# Substitutions in an antibody Fv against a protein adenylyltransferase

The starting design is an antibody Fv that sits across a mostly helical face of its target, a protein adenylyltransferase, with loops from both chains making contact.

Target: MSYNPDLEIYRKKLRKMLPQLEDRYNVKYIGLFGSYVRGEQTTESDLDILVEFSKTPTLFQFINLENYLSDTLGIKVDLVMKDSLKPNIGKYILNEVRAV

Starting design: VH: QVQLVQSGAEVKKPGASVKVSCKASGYNDDDYFENWMRQAPGQGLEWMGWIPRLLGTITYADKFQGRVTFTLDTSISTAYMELSRLRSDDTAVYYCARKLYLFDQQKDYWGQGTLVTVSS VL: DVVMTQSPLSLPVTLGQPASISCRSSQSLVKYKGISELHWYLQKPGQSPQLLIYLTVILTSGVPDRFSGSGSGTDFTLKISRVEAEDVGVYYCMQSFEIEKTFGQGTKLEIK

Backbone model:
Amino acid sequence: MSYNPDLEIYRKKLRKMLPQLEDRYNVKYIGLFGSYVRGEQTTESDLDILVEFSKTPTLFQFINLENYLSDTLGIKVDLVMKDSLKPNIGKYILNEVRAV
Amino acid sequence: QVQLVQSGAEVKKPGASVKVSCKASGYNDDDYFENWMRQAPGQGLEWMGWIPRLLGTITYADKFQGRVTFTLDTSISTAYMELSRLRSDDTAVYYCARKLYLFDQQKDYWGQGTLVTVSS
Amino acid sequence: DVVMTQSPLSLPVTLGQPASISCRSSQSLVKYKGISELHWYLQKPGQSPQLLIYLTVILTSGVPDRFSGSGSGTDFTLKISRVEAEDVGVYYCMQSFEIEKTFGQGTKLEIK
């Protein structure tokens, strides 16, 4: 699998954010998937983030986290909960996801 | 509780640069973003871009790309916006605003505005 | 760029009467589970703008409940059930669906 410098930039930024994400947003796991992981991203691509929570957030808490990530990273974030994955599609996502 | 205090009004000639400061008081280590907007006389608001405090990418609106620079000095809780190659249509009130993403709410705080006048 | 279009641009209202301001975006602002990334700001005379409503419907802390927001996708409305003197100012809608934020032209509300 070839090195993707754009992916690594976002992965490093998210890693530095982990203490805050765990403390304020109950994030237990965060990983990257989608076009950035496959090296297929364009300048219009969203950053796909898989997340797992130690406590299920409310709808507005989830939206605030997604907007916080988008603003902090300077890219449109598509935040997906692991628990919301359909079995067939989720299998493909989980096979490609790169933990932060 | 957070107050944003901006530098005073400026008068500049076309071709010059201006640097507006925005100092936060009511200290908070969790400051996230400094947004910059402007408002030409009698006109609406225009987003210029923003700079995250800790991590992330500085984003400039396309219209200002190449002419505007945002910086932060976290040691004195001050954000800066520098706009170069000024034209008469850059005459506006320039605002800084700080966005906070709290647990289940959003808040922002705005500076008082800085009038920049560009005249020949 | 996402273009935000407000109407009316000038809104004289009799004290105590309702007011309604429309905002239309050039593209859908729906992001997550039907929630639209549309916000309302109020700029009172001589003041900086302040966030009034976010995510279409949520009132910022301290905003009176005579204010409400509604709409989805491309069409949005801010309503004031009974206008008071302190409501005078310019109202702006703003989209945060894209990274580059854009505002509507503003609606100036005046007591008449």

Numbering runs sequentially along each chain and follows no antibody scheme. The light chain covers a hydrophobic patch made of target Leu59, Phe60, Phe62 and Ile63, and its CDR-L3 reaches target Ile75 and Lys76. The heavy chain gathers around target Asn64, Tyr68 and Asp71, with CDR-H2 extending to target Lys13 and Lys16. All structures and outcomes here are computed predictions, and none has been measured.

1. Light-chain Tyr32Val and Phe97Leu are tried together. The tyrosine, in CDR-L1, lies against target Leu59, Phe62 and Ile63, and the phenylalanine, in CDR-L3, against target Lys76. The predicted outcome for engagement is essentially no change, so the starting design stays. Val32 only grazes target Asp78 and Leu97 only grazes target Lys76, while light-chain Lys31 gains a hydrogen bond to target Asn67, which may offset the lost packing.

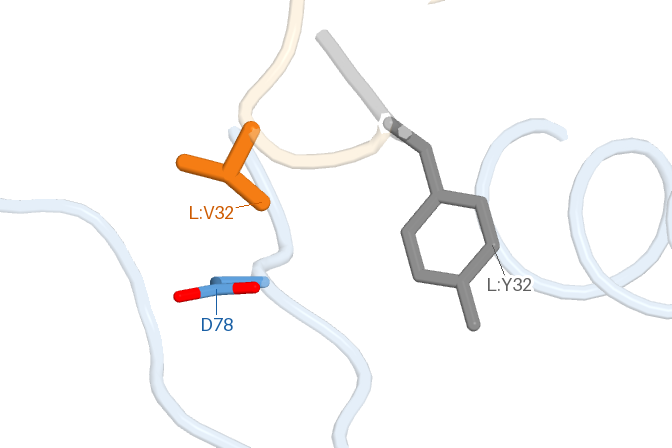
Light-chain Tyr32Val near target Asp78, with the old binder laid onto the new pose, the old side chain gray, the new one orange and the target blue. Only one of the repeated predictions is pictured each time, with dashes for its possible hydrogen bonds; the text goes by what most predictions agree on, which may be fewer bonds.

2. This trial pairs heavy-chain Tyr32Asn with heavy-chain Thr57Gln. The tyrosine has no lasting contact with the target, while the threonine, in CDR-H2, hydrogen-bonds to target Lys13 and the backbone of target Leu73. With both introduced, predicted affinity holds steady, and neither is kept. Asn32 is also uninvolved, and Gln57 makes a backbone-to-backbone hydrogen bond with target Thr72, so the threonine's bonds seem replaceable.

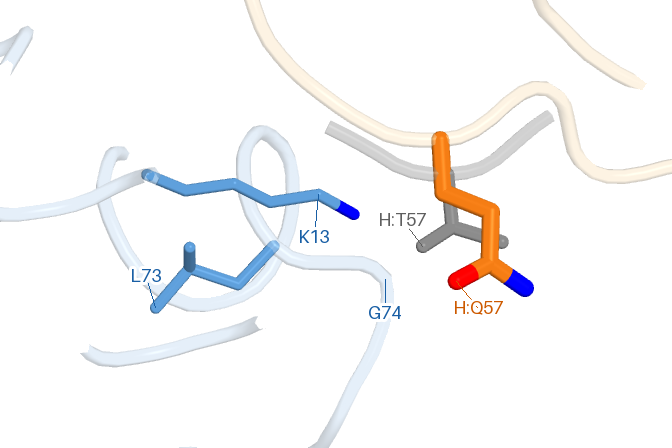
Heavy-chain Thr57Gln with target Lys13, Leu73 and Gly74.

3. Light-chain Leu55Ile alters a CDR-L2 residue resting on target Phe60 and Ile63. Carrying it, the Fv is expected to bind like the best design so far, and leucine stays. Isoleucine just brushes target Ile63 and Asn67, and hydrogen bonds are lost from heavy-chain Thr57 to target Leu73 and from heavy-chain Gln105 to target Asn64. The contacts do not explain why this costs so little.

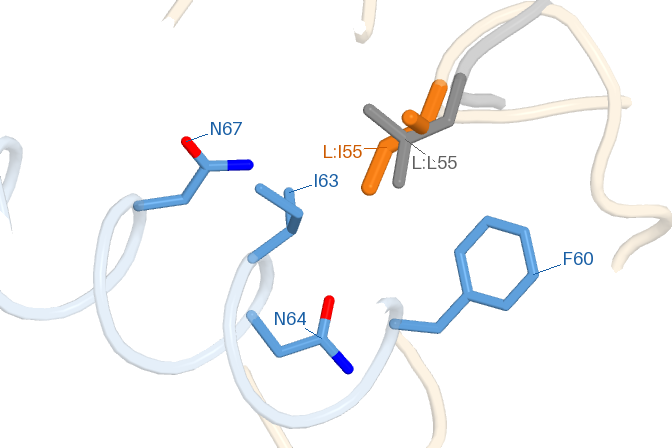
Light-chain Leu55Ile with target Phe60, Ile63, Asn64 and Asn67.

4. Heavy-chain Trp50Gln replaces a CDR-H2 tryptophan that leans on target Asp71. The modelled complex appears far more stable than that of the best design so far, and the substitution is carried forward. Glutamine still lies against target Asp71. Heavy-chain Thr57 now meets target Gly74, although light-chain Ile35 leaves target Leu59. A smaller, polar side chain is probably a better neighbor for the carboxylate than a bulky indole, and may let the loop settle closer.

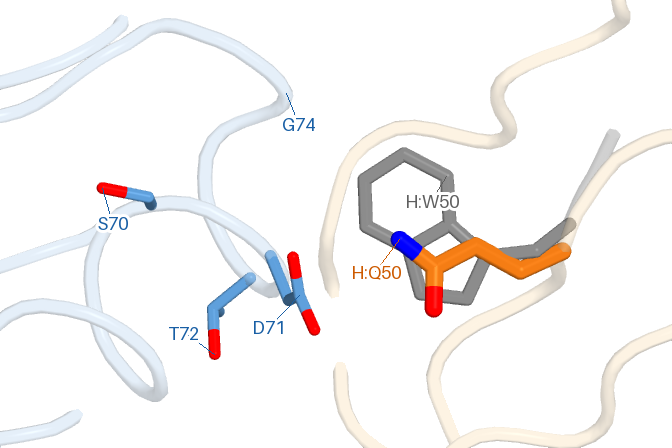
Heavy-chain Trp50Gln with target Ser70, Asp71, Thr72 and Gly74.

5. Light-chain Leu55Gln puts an amide in place of the leucine, which at this point touches target Ile63. The computed outcome is no real change in engagement, and it is not kept. Glutamine skims target Phe60, Ile63 and Asn67. Heavy-chain Asp29 and Asp31 gain salt bridges to target Arg24, while CDR-H3 loses backbone hydrogen bonds to target Tyr25 and Asn64. Such gains and losses may cancel, and the position looks tolerant.

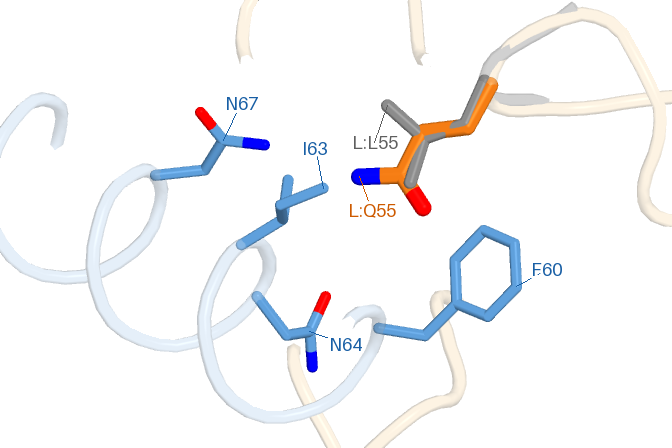
Light-chain Leu55Gln with target Phe60, Ile63, Asn64 and Asn67.

6. Light-chain Ile99Asp changes a CDR-L3 residue nestled against target Ser70, Gly74, Ile75 and Lys76. With it introduced, predicted affinity falls sharply, so isoleucine stays. Aspartate finds no stable contact, and the salt bridge from neighboring light-chain Glu98 to target Lys76 disappears. The site seems to need nonpolar bulk, and a carboxylate would have to shed water to occupy it.

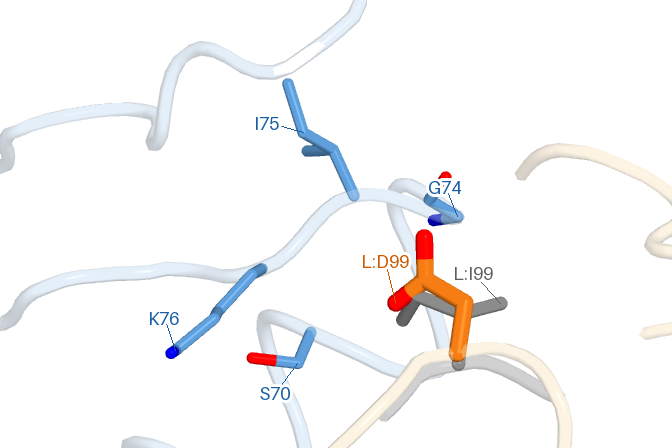
Light-chain Ile99Asp with target Ser70, Gly74, Ile75 and Lys76.

7. Heavy-chain Phe103Gly comes together with light-chain Ile99Leu. The phenylalanine, in CDR-H3, touches target Tyr25 and Gln61, and the isoleucine touches target Ser70 and Gly74 through Lys76. The Fv is predicted to bind better than the best design so far, and both are carried forward. Leu99 keeps those contacts except target Lys76. A backbone hydrogen bond to target Asn64 passes from heavy-chain Leu102 to Gly103, heavy-chain Asp104 reaches target Phe60, and heavy-chain Asp29 pairs with target Arg24. Glycine may let CDR-H3 reseat itself, but this trial alone cannot divide the credit.

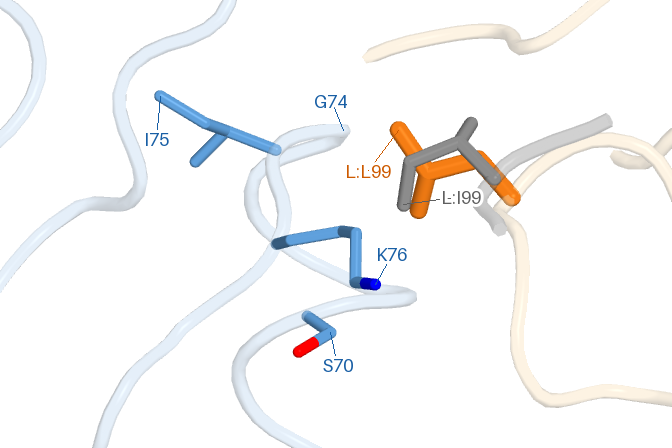
Light-chain Ile99Leu with target Ser70, Gly74, Ile75 and Lys76.

8. Light-chain Phe97Asp replaces a ring that now only glances off target Lys76. The modelled complex appears about as stable as before, and phenylalanine stays. Aspartate makes both a salt bridge and a backbone hydrogen bond with that lysine. An exposed ion pair often gains little over hydration of the separate charges, which may be the case here.

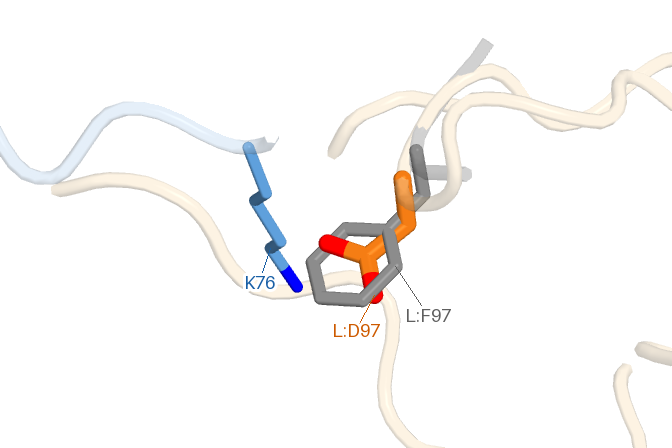
Light-chain Phe97Asp with target Lys76.

9. Light-chain Ile58Lys changes a CDR-L2 residue lying on target Phe60. The predicted outcome for engagement is an improvement, and the lysine is carried forward. It lies on the same ring and forms no new bond, so the contacts do not explain the gain. Possibly its methylenes cover the ring while its charged tip suits the surrounding solvent.

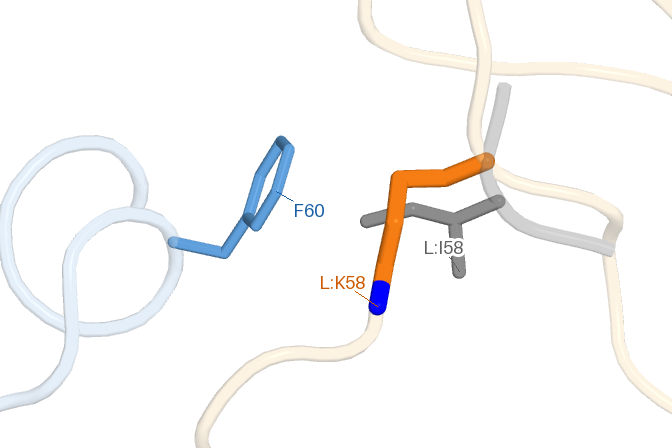
Light-chain Ile58Lys with target Phe60.

10. Light-chain Leu99Ile restores the original residue where leucine now touches target Gly74 and Ile75. Computed affinity holds steady, and leucine stays. Isoleucine adds contact with target Ser70 and Lys76 to no evident benefit. Since the isomers seem interchangeable, heavy-chain Phe103Gly is the likelier source of the gain in trial 7.

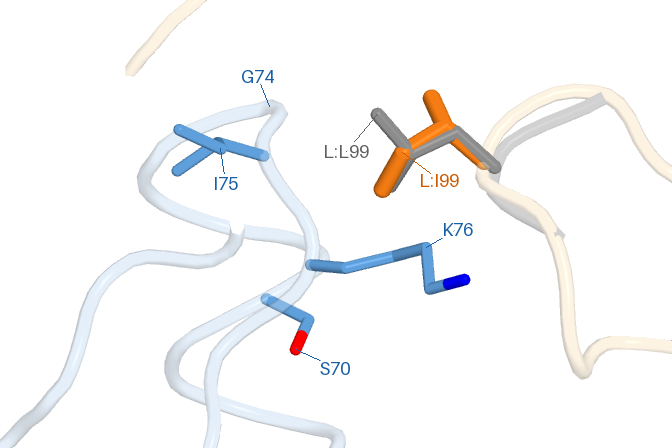
Light-chain Leu99Ile with target Ser70, Gly74, Ile75 and Lys76.

11. Heavy-chain Tyr101Thr replaces a CDR-H3 tyrosine that lies along target Asn64, Asn67, Tyr68 and Asp71 and hydrogen-bonds to that aspartate. The Fv is expected to bind far worse than the best design so far, and tyrosine stays. Threonine retains only target Asn64 from that set, adding a backbone hydrogen bond to target Arg24. Heavy-chain Gln50, Thr57 and Gln105 lose contacts too. The short side chain probably cannot span this stretch of helix, leaving its surroundings less well supported.

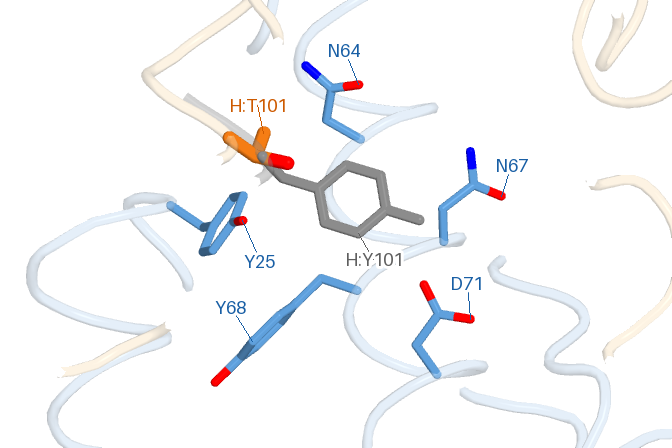
Heavy-chain Tyr101Thr with target Tyr25, Asn64, Asn67, Tyr68 and Asp71.

12. Heavy-chain Tyr101Phe removes the hydroxyl from the same tyrosine, a hydrogen-bond partner of target Asp71. The predicted complex appears as stable as that of the best design so far, which is retained. Phenylalanine loses target Asp71 but still covers target Asn64, Asn67 and Tyr68. Set beside the threonine result, this suggests that the ring does the work and the hydrogen bond is dispensable.

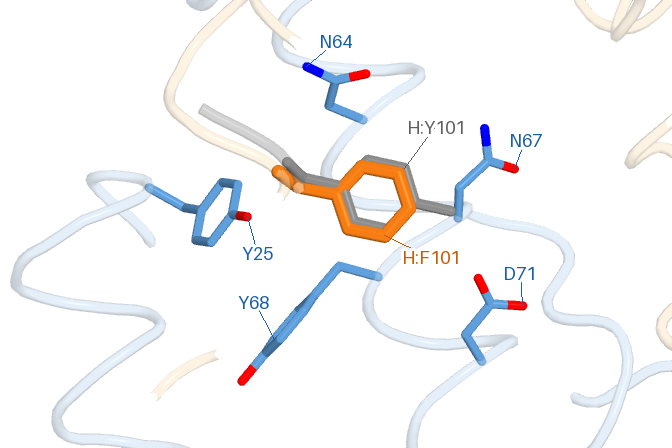
Heavy-chain Tyr101Phe with target Tyr25, Asn64, Asn67, Tyr68 and Asp71.

13. Light-chain Phe97Tyr adds a hydroxyl to the ring that grazes target Lys76. The modelled outcome is no appreciable change in engagement, and it is not kept. Tyrosine sits more fully against the lysine. With leucine and aspartate also tolerated, this position probably contributes little.

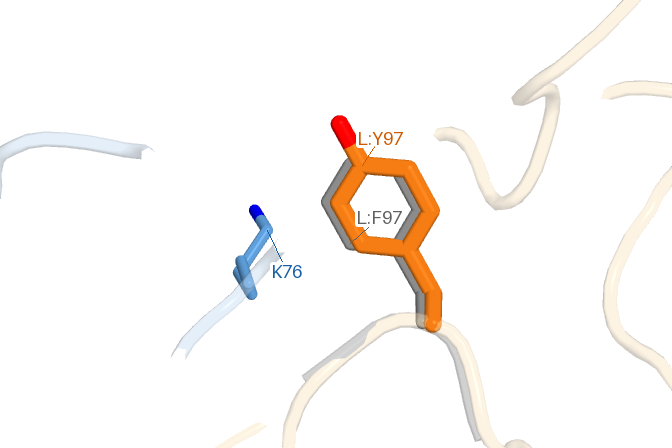
Light-chain Phe97Tyr with target Lys76.

14. Light-chain Lys31Asn changes a CDR-L1 lysine that lies against target Glu66, forms a salt bridge with it and hydrogen-bonds to target Asn67. Predicted affinity falls steeply, so lysine stays. Asparagine holds no consistent contact and the pose shifts. Heavy-chain Asp31 loses its salt bridge to target Arg24, heavy-chain Leu55 leaves target Lys16, and light-chain Tyr32 leaves target Leu59. The lysine's reach and charge appear to help orient the whole Fv.

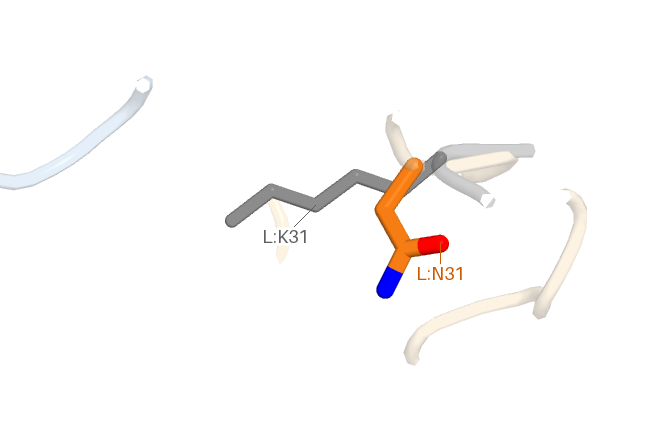
Light-chain Lys31Asn, with the old binder laid onto the new pose and no target residue drawn.

15. Heavy-chain Asp31Glu is paired with light-chain Tyr32Leu. The aspartate, in CDR-H1, forms a salt bridge with target Arg24 and both touches and hydrogen-bonds to target Tyr68. The tyrosine covers target Leu59, Phe62 and Ile63. The Fv is predicted to bind like the best design so far, and neither is kept. Glu31 rests against target Gln20 and Tyr68 without the polar bonds, and Leu32 covers the same patch as tyrosine. Unless the effects cancel, neither those bonds nor that ring seems essential.

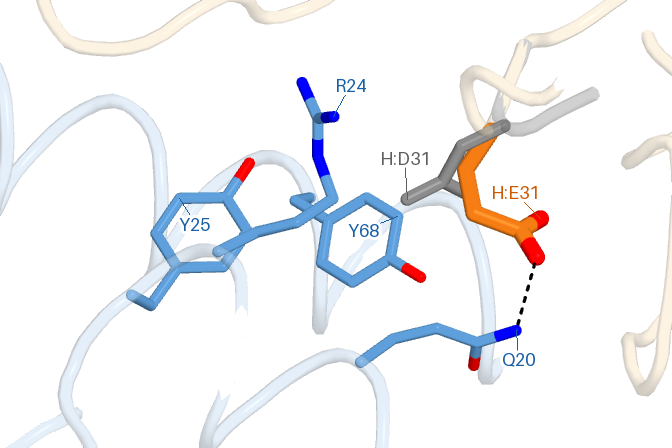
Heavy-chain Asp31Glu with target Gln20, Arg24, Tyr25 and Tyr68.

16. Light-chain Lys101Arg exchanges a CDR-L3 lysine that forms a salt bridge with target Asp71. The computed complex appears about equally stable, and lysine stays. Arginine makes the same bridge, so either cation seems to serve.

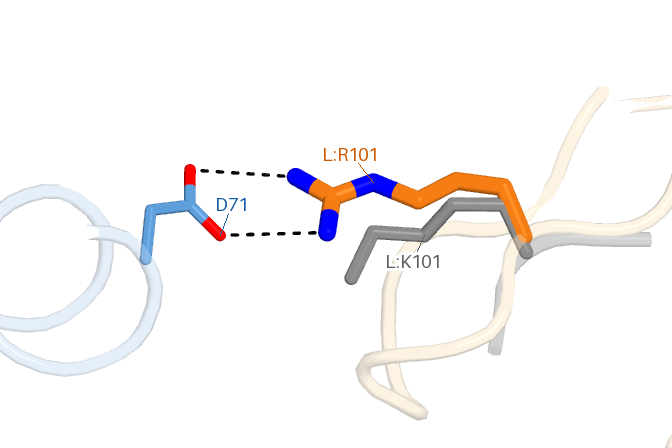
Light-chain Lys101Arg with target Asp71.

17. Heavy-chain Phe33Trp enlarges a CDR-H1 ring set against target Tyr68, Asp71 and Thr72. The predicted outcome for engagement is a loss, and phenylalanine stays. Tryptophan keeps those neighbors and adds a hydrogen bond to the backbone of target Asp71, so the contacts do not account for the result. The larger ring may crowd the site.

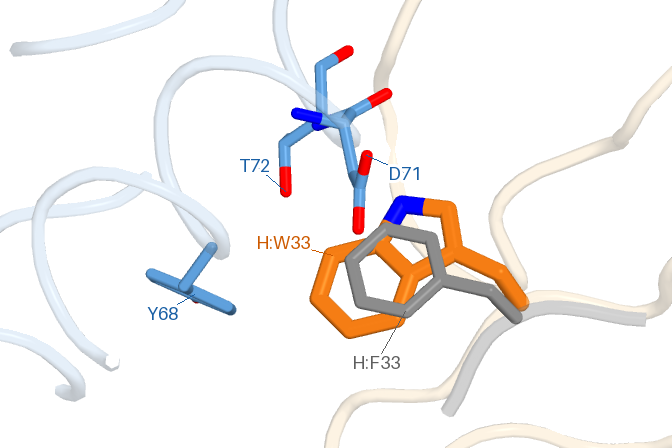
Heavy-chain Phe33Trp with target Tyr68, Asp71 and Thr72.

The best design overall is the one reached in trial 9, carrying heavy-chain Trp50Gln and Phe103Gly with light-chain Ile58Lys and Ile99Leu. It is predicted to bind far better than the starting design, and its interface is modelled with confidence.

Final design: VH: QVQLVQSGAEVKKPGASVKVSCKASGYNDDDYFENWMRQAPGQGLEWMGQIPRLLGTITYADKFQGRVTFTLDTSISTAYMELSRLRSDDTAVYYCARKLYLGDQQKDYWGQGTLVTVSS VL: DVVMTQSPLSLPVTLGQPASISCRSSQSLVKYKGISELHWYLQKPGQSPQLLIYLTVKLTSGVPDRFSGSGSGTDFTLKISRVEAEDVGVYYCMQSFELEKTFGQGTKLEIK

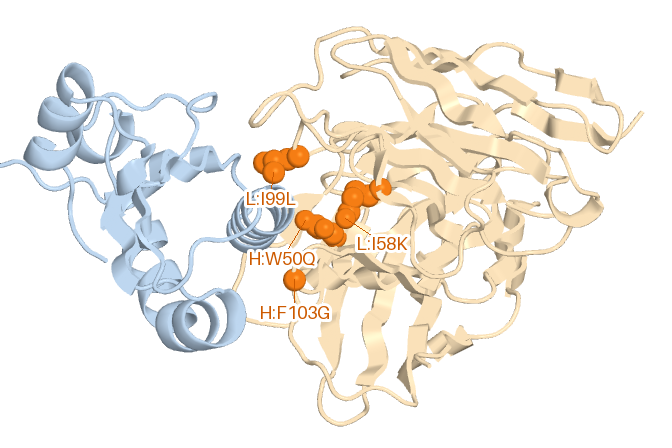
The whole final complex, with the target pale blue, the binder pale orange and the side chains that differ from the start as orange spheres.

Against this target, the predictions favor a binder built on three anchors. Heavy-chain 101 needs an aromatic ring, tyrosine or phenylalanine, along target Asn64, Asn67 and Tyr68. Light-chain 31 needs a long, positive side chain such as lysine at target Glu66. Light-chain 99 needs an aliphatic one, leucine or isoleucine, against target Gly74 and Ile75. Around these, the predictions favor glutamine over tryptophan at heavy-chain 50, lysine at light-chain 58 beside target Phe60, and probably glycine at heavy-chain 103. Light-chain 32, 55 and 97 tolerate the replacements tried, and an extra salt bridge or hydrogen bond does not by itself raise predicted affinity. The changes to avoid, on these predictions, are trading the heavy-chain 101 ring for a small residue, making light-chain 31 short and neutral, placing an acid at light-chain 99, and setting tryptophan beside target Asp71 at heavy-chain 33 or 50.